Researcher: The target is a peroxiredoxin from Microbacteriaceae: MQARTTPIAPGDTVPRFELTRPDDAPVELRELLDADRTLLYFMRTPTCPVCHAHLRQMERTEVEDVALAERLVVIVPGDAQDTANVAARHPLLSGRIVGSLDAHAAVGLFVRAGLQQSGSFVVDQSGTVLTARTATVPVNAYREAEAIGCLTAAGRGNIPTQ

The starting binder is a nanobody: QVQLVESGGGLVQPGGSLRLSCAASRSLSDFINVGWYRQAPGKERESVASHLSSGRIYYADSVKGRFTISRDNAKNTVYLQMNSLKPEDTAVYYCTTFDKPRYKPSWGQGTQVTVSS

In silico complex, binder last:
Amino acid sequence: MQARTTPIAPGDTVPRFELTRPDDAPVELRELLDADRTLLYFMRTPTCPVCHAHLRQMERTEVEDVALAERLVVIVPGDAQDTANVAARHPLLSGRIVGSLDAHAAVGLFVRAGLQQSGSFVVDQSGTVLTARTATVPVNAYREAEAIGCLTAAGRGNIPTQ
Amino acid sequence: QVQLVESGGGLVQPGGSLRLSCAASRSLSDFINVGWYRQAPGKERESVASHLSSGRIYYADSVKGRFTISRDNAKNTVYLQMNSLKPEDTAVYYCTTFDKPRYKPSWGQGTQVTVSS
Repeated sequence: MQARTTPIAPGDTVPRFELTRPDDAPVELRELLDADRTLLYFMRTPTCPVCHAHLRQMERTEVEDVALAERLVVIVPGDAQDTANVAARHPLLSGRIVGSLDAHAAVGLFVRAGLQQSGSFVVDQSGTVLTARTATVPVNAYREAEAIGCLTAAGRGNIPTQ
Repeated sequence: QVQLVESGGGLVQPGGSLRLSCAASRSLSDFINVGWYRQAPGKERESVASHLSSGRIYYADSVKGRFTISRDNAKNTVYLQMNSLKPEDTAVYYCTTFDKPRYKPSWGQGTQVTVSS
């Protein structure tokens, strides 16, 4: 996958990248896009405290009486051990936690001043981006109301709030 | 569909021990993760311990050295041995799994643990 110069945006398709499960088995992103819309959360680092706080929030979140985990993919920027460590801390998300060494760059989340960017993207079943949130400061990588709003707006298309 | 049945909760004095059990309706090999959550009144639910299929084990800092997670694959049962119990360990304890074939979490109805003098 070519390195991007800007983050992916609404209307783009999420590019291909290598993903691995916590048990080091390969997985294709499309295997995890079984809901109408799916939240993709890109962690800053495997150990980032703010990122883990977001994951704890997601573990206890339901969308239309279904666990958010069923509409969530967490992308860990790291190897199989990093991925397993994150998954072990978050058992209610563990099957939705995957690792990649190239996914962040592929979606245009760069390292700036030694800081890995993070973000949230809601995508449809084909991987088309509906909303995009990128952040240099990890506290800004996830907004629950924004994510839930987009996840529940099936059939409205990708129309940003005015 | 996965059914999880917790048992072994109860009332115990500080410093005491309890062993929680969680019987699963399917083979433990079907799960990416088996683990234990707890929720105390007025507090958020927190992960206590987990055991990945890869063998990786996690413990919350508040329980390290006191709690031990284990599994018996022949009985489809997960255990939580809780030693040196403190009043702060008072909570409902839930067994949790993440079902690999369905990519879905499951949890039981919980078992109450109360630590008080």

Where do they meet?

Modeller: The site centres on the target's helix from Q81 to R89 and the following loop, H90 to R96. Around them lie target P22, D23, E59, R60 and the stretch from A67 to E70. The nanobody uses its three CDR loops and part of its framework, numbered sequentially here rather than by an antibody scheme. Every structure and outcome, whether gain, loss or no change, is computed rather than measured.

Researcher: Take the nanobody swap S53R, in CDR2, where the serine only grazes target D23. What happens?

Modeller: It is a predicted loss. Arginine could in principle pair with the aspartate, but the variant has no reliable placement on the target, so the cause is unclear.

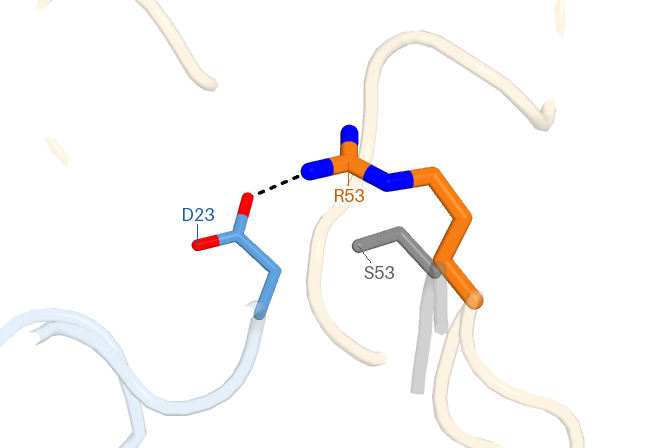
S53R beside target D23, with the old side chain gray, the new one orange and target residues blue. In every panel, a dashed line is a polar contact in that particular model; a bond that most other predictions lack is treated as absent in the text.

Researcher: What about P105K? This CDR3 proline rests against target A69 and L92.

Modeller: That comes out far behind in the prediction, with no dependable pose. A flexible, charged lysine probably makes a poor substitute for a compact ring on this nonpolar patch.

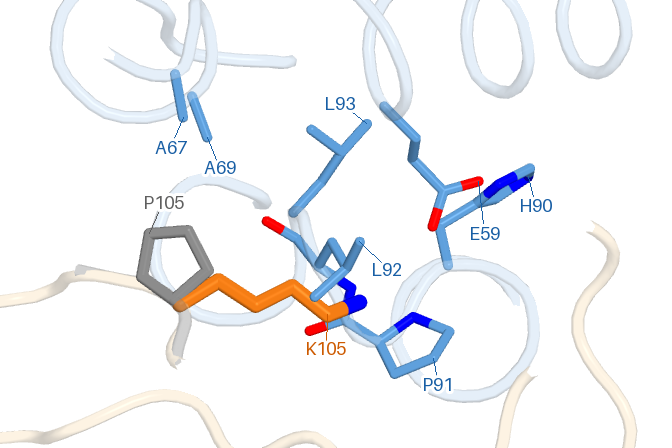
P105K laid onto the earlier pose, near target A67, A69 and L92.

Researcher: K100, also in CDR3, forms a salt bridge with target D23. How does K100H fare?

Modeller: It falls behind in the prediction, and its position on the target is uncertain. Histidine is shorter and mostly uncharged, so it may be unable to keep that bridge.

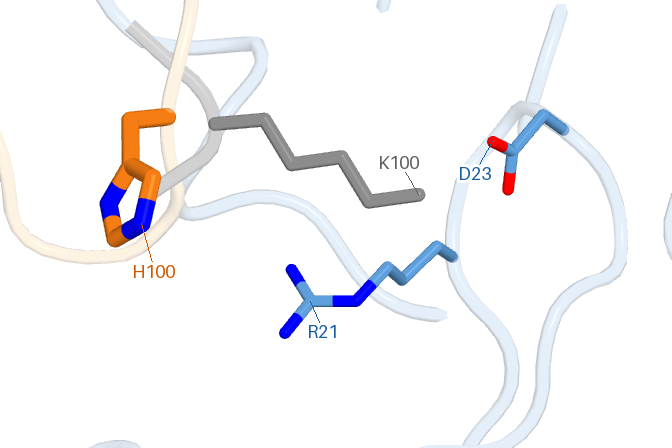
K100H with target R21 and D23.

Researcher: And Y58P? The tyrosine, in CDR2, lies against target A88 and R89.

Modeller: The predicted loss is large, and no trustworthy pose emerges. Proline removes the aromatic surface and a backbone hydrogen-bond donor, so it could disturb both the contact and the nanobody's own strand.

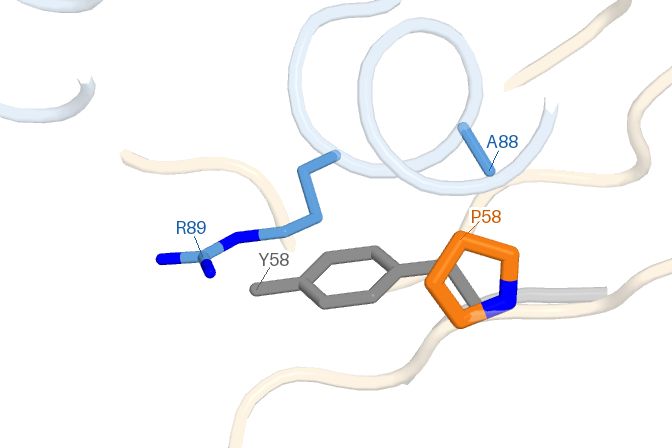
Y58P laid onto the earlier pose, beside target A88 and R89.

Researcher: In CDR1, N33 touches target P91 and S94. What does N33S do?

Modeller: It brings a large predicted gain and becomes the best design so far. Serine still touches target P91, and now hydrogen-bonds to its backbone and to S94. The shorter side chain seems to put a hydroxyl just where this loop can use it. Elsewhere, nanobody Y37 adds contact with target E59 and a hydrogen bond to the L92 backbone, while nanobody K104 loses its salt bridge with target E70.

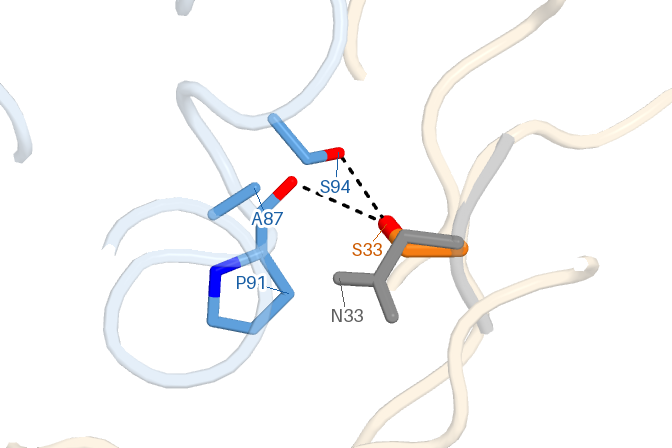
N33S with target A87, P91 and S94.

Researcher: With N33S carried forward, what about T96Y? That CDR3 threonine sits against target L92.

Modeller: This variant trails far behind in the prediction and has no convincing pose. There may simply be too little room for a tyrosine ring beside the leucine.

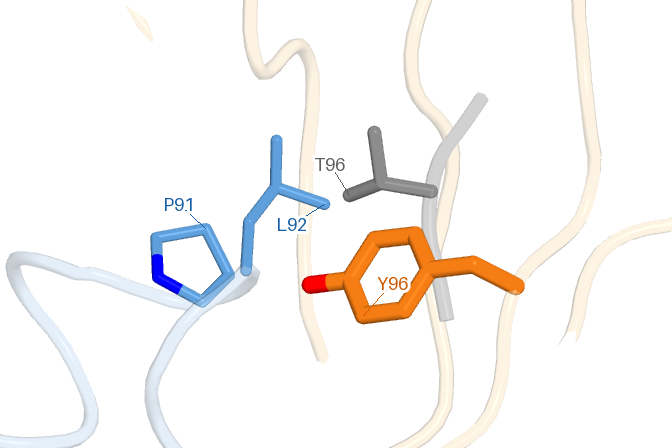
T96Y with target P91 and L92.

Researcher: S50, in CDR2, hydrogen-bonds to the backbone of target A88 and touches P91. How does S50M compare?

Modeller: A large predicted loss follows, and the placement is unreliable. Methionine has no hydroxyl to make that bond, and its length probably crowds a close approach to the helix.

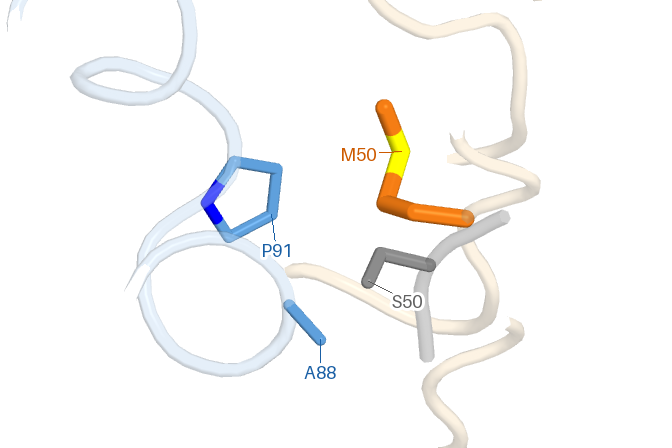
S50M with target A88 and P91.

Researcher: What of R56H, where the CDR2 arginine hydrogen-bonds to target N85?

Modeller: It comes out ahead in the prediction and is now the best design so far. Histidine hydrogen-bonds to target Q81 instead and leans on A84. A compact ring offering both a polar atom and a flat face may suit this helix better than a long, mobile chain. Nanobody I32 also gains contact with target G95, while nanobody F98 loses its contact with S94.

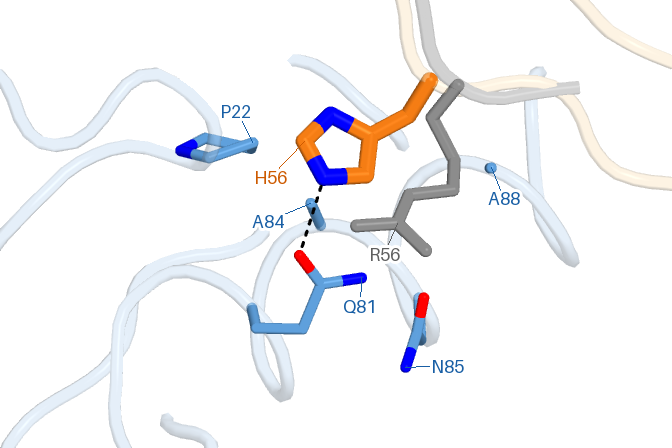
R56H with target Q81, A84 and N85.

Researcher: In that design, Y103 of CDR3 lies against target R21 and L32 and hydrogen-bonds to R21. What does Y103Q give?

Modeller: It gives a predicted gain, so the best design so far carries N33S+R56H+Y103Q. Glutamine gives up the tyrosine's contacts and hydrogen-bonds to target R96. Its amide oxygen is a natural partner for arginine, and a bond to the central loop may be worth more than those outlying contacts.

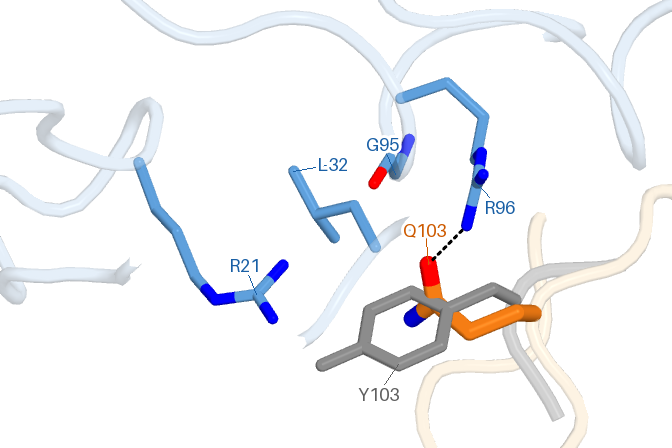
Y103Q with target R21, L32 and R96.

Researcher: L52, in CDR2, nestles among target A84, A87 and A88. And if we make it L52H?

Modeller: The prediction puts it far behind. Histidine keeps target A87 and reaches P22, but leaves A84 and A88. A polar ring probably covers these alanine methyl groups less well than leucine does. Nanobody K104 regains its salt bridge with target E70, evidently not enough to compensate.

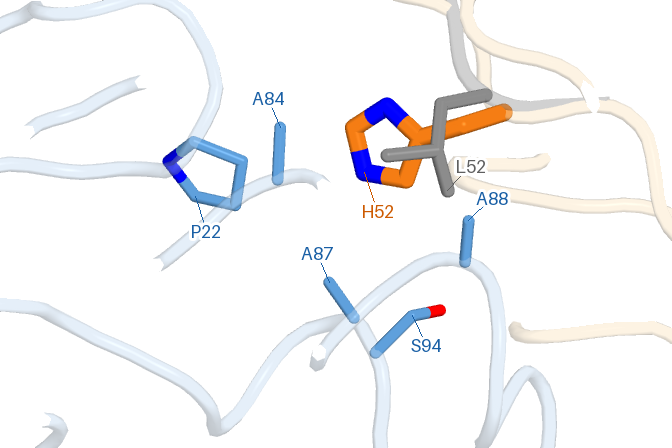
L52H with target P22, A84, A87 and A88.

Researcher: V34, in CDR1, has no consistent contact with the target. Does V34M matter?

Modeller: The predicted result is about level, and the valine stays. Methionine makes no lasting contact either. Other contacts shift: nanobody P105 and W107 pick up target E62, for instance, while nanobody K104 lets go of E70. These changes apparently even out.

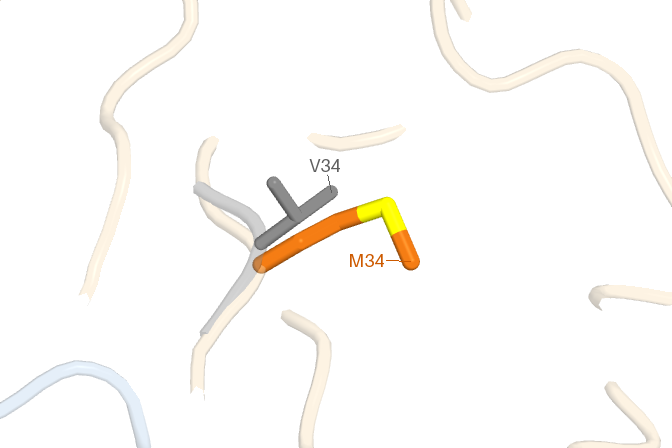
V34M, with no target residue close enough to be drawn.

Researcher: How about S54H? This CDR2 serine touches target D23.

Modeller: It is essentially a tie in the prediction, so serine is kept. Histidine holds on to target D23 and adds P22, while nanobody E44 loses some contact with target R60. The position seems to have room for a ring without profiting from one.

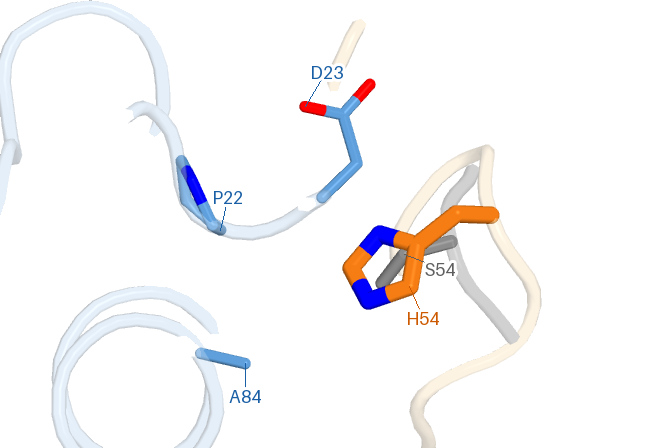
S54H with target P22, D23 and A84.

Researcher: Back at Y58, still against target A88 and R89, what does Y58K do?

Modeller: It produces a large predicted loss and leaves the pose in doubt. Lysine lacks the tyrosine's broad face and would bring a positive charge near target R89, which may repel it.

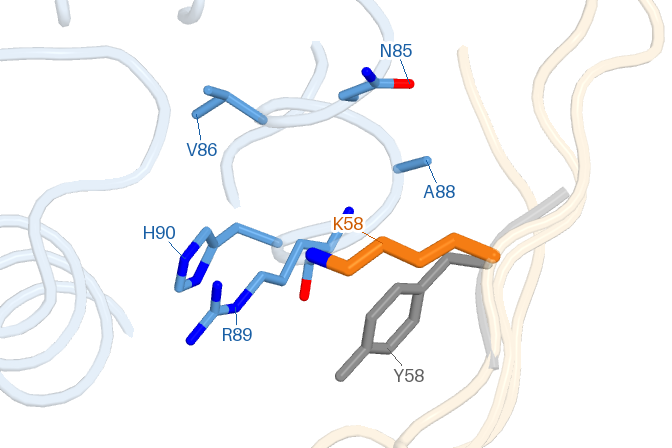
Y58K laid onto the earlier pose, near target N85, A88 and R89.

Researcher: P105 now touches target A67 as well as A69 and L92. What about P105L?

Modeller: Leucine comes out far behind in the prediction. It retains only target L92, and nanobody S33 loses some contact with target P91. Since both lysine and leucine lose here, being nonpolar seems insufficient. Proline's compact shape, or its restraint on the CDR3 backbone, is probably what counts.

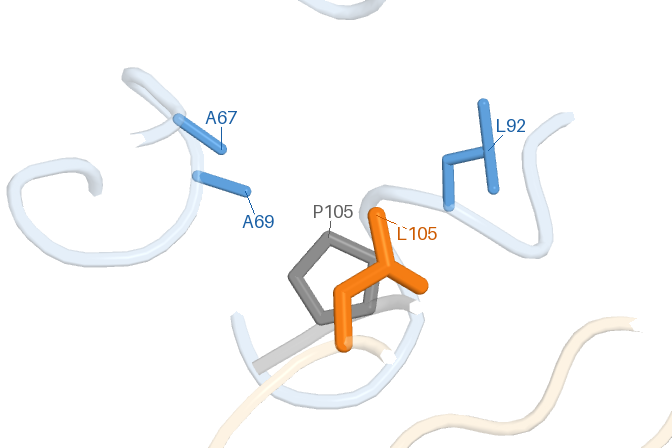
P105L with target A67, A69 and L92.

Researcher: And Y58A, replacing that same tyrosine beside target A88 and R89?

Modeller: That is a predicted loss, though a smaller one than with proline or lysine. Alanine reaches target A88 but not R89, and nanobody S47 loses its hydrogen bond to the R89 backbone. All three swaps suggest the ring is useful, with alanine perhaps costing least because it adds neither charge nor backbone strain.

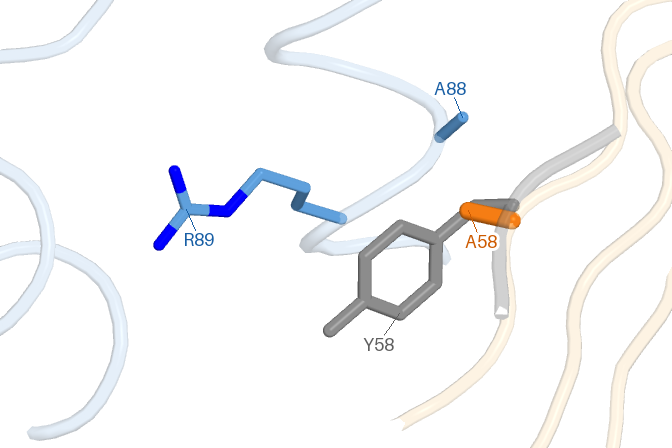
Y58A with target A88 and R89.

Researcher: F98, in CDR3, lies across target L92, L93, G95 and R96. How does F98G turn out?

Modeller: It lands far behind in the prediction. Glycine only brushes target P91 and S94, and nanobody I32 and P105 lose target G95 and A67, respectively. Removing the ring likely leaves much of the loop uncovered and may also loosen CDR3.

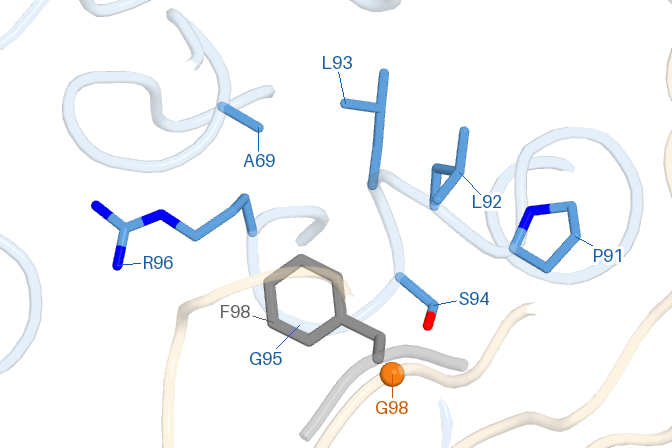
F98G with the target loop from P91 to R96.

Researcher: What does L52F do to the leucine's place among target A84, A87 and A88?

Modeller: The result is a large predicted loss. Phenylalanine touches target P22, A84 and A88 but misses A87. Nanobody I32 also loses target S94 and G95, and nanobody S33 its bond to the P91 backbone. The ring may push CDR1 away from the loop. Together with histidine, this suggests that a flat ring fits poorly here, polar or not.

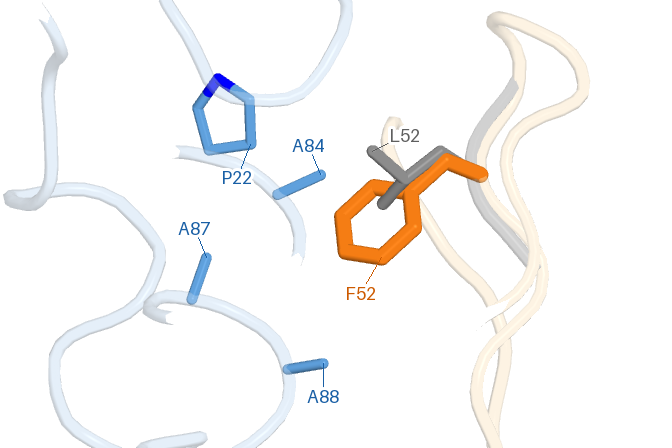
L52F, with the old binder laid onto the new pose, near target P22, A84, A87 and A88.

Researcher: S33 touches target P91 and hydrogen-bonds to its backbone and to S94. What happens with S33N, restoring the original residue?

Modeller: It comes out far behind in the prediction. Asparagine still touches target P91 and S94, but trades both bonds for one to the A87 backbone. Nanobody I32, S47 and S54 each lose a contact too. This supports the idea that serine's short reach seats the interface, even with the other two swaps present.

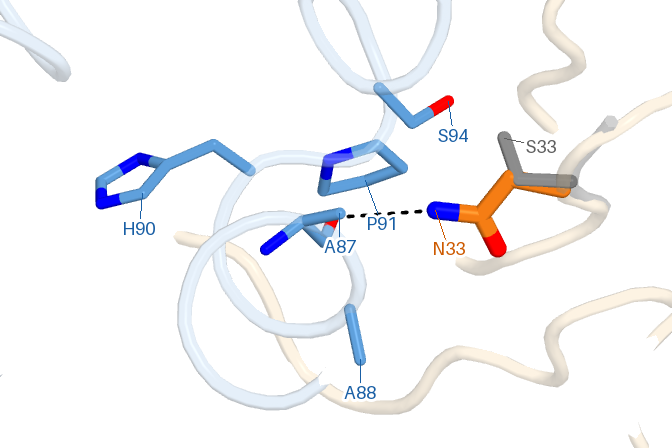
S33N with target A87, P91 and S94.

Researcher: Which design is best overall?

Modeller: N33S+R56H+Y103Q, which has a confidently modelled interface and a large predicted gain over the start. Its sequence is: QVQLVESGGGLVQPGGSLRLSCAASRSLSDFISVGWYRQAPGKERESVASHLSSGHIYYADSVKGRFTISRDNAKNTVYLQMNSLKPEDTAVYYCTTFDKPRQKPSWGQGTQVTVSS

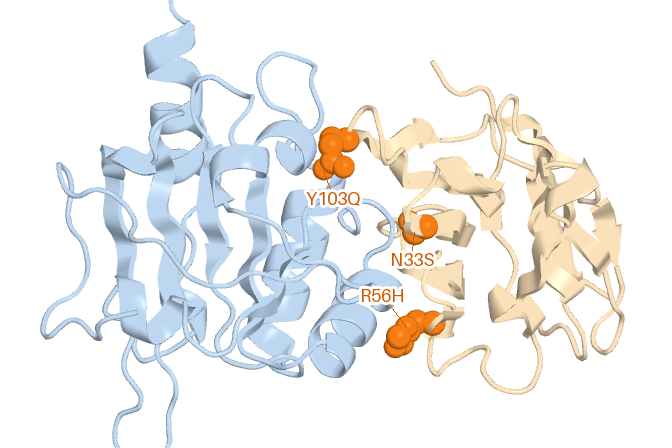
The whole final complex, with the target pale blue, the binder pale orange and the side chains that differ from the start as orange spheres.

Researcher: So what does this target want from a binder?

Modeller: The predictions favor a close fit around the target's P91 to R96 loop. On the nanobody, that means a small hydroxyl at 33 bonding to the loop, an aromatic ring at 98 covering it, a modest side chain at 96 and proline at 105 beside target L92, and glutamine at 103 to meet target R96.

Along the target's helix, they favor nanobody serine at 50, leucine at 52, histidine at 56 and tyrosine at 58. Framework Y37 and E44 also engage target E59 and R60 in the model, though no variant tests them. Positions 34 and 54 each tolerate the one swap tried, without benefit.

The predictions argue against bulk at nanobody 50 and 96, asparagine at 33, flat rings at 52, and giving up the rings at 58, 98 or 105. Arginine at 53 and histidine at 100 are also disfavored, for less certain reasons.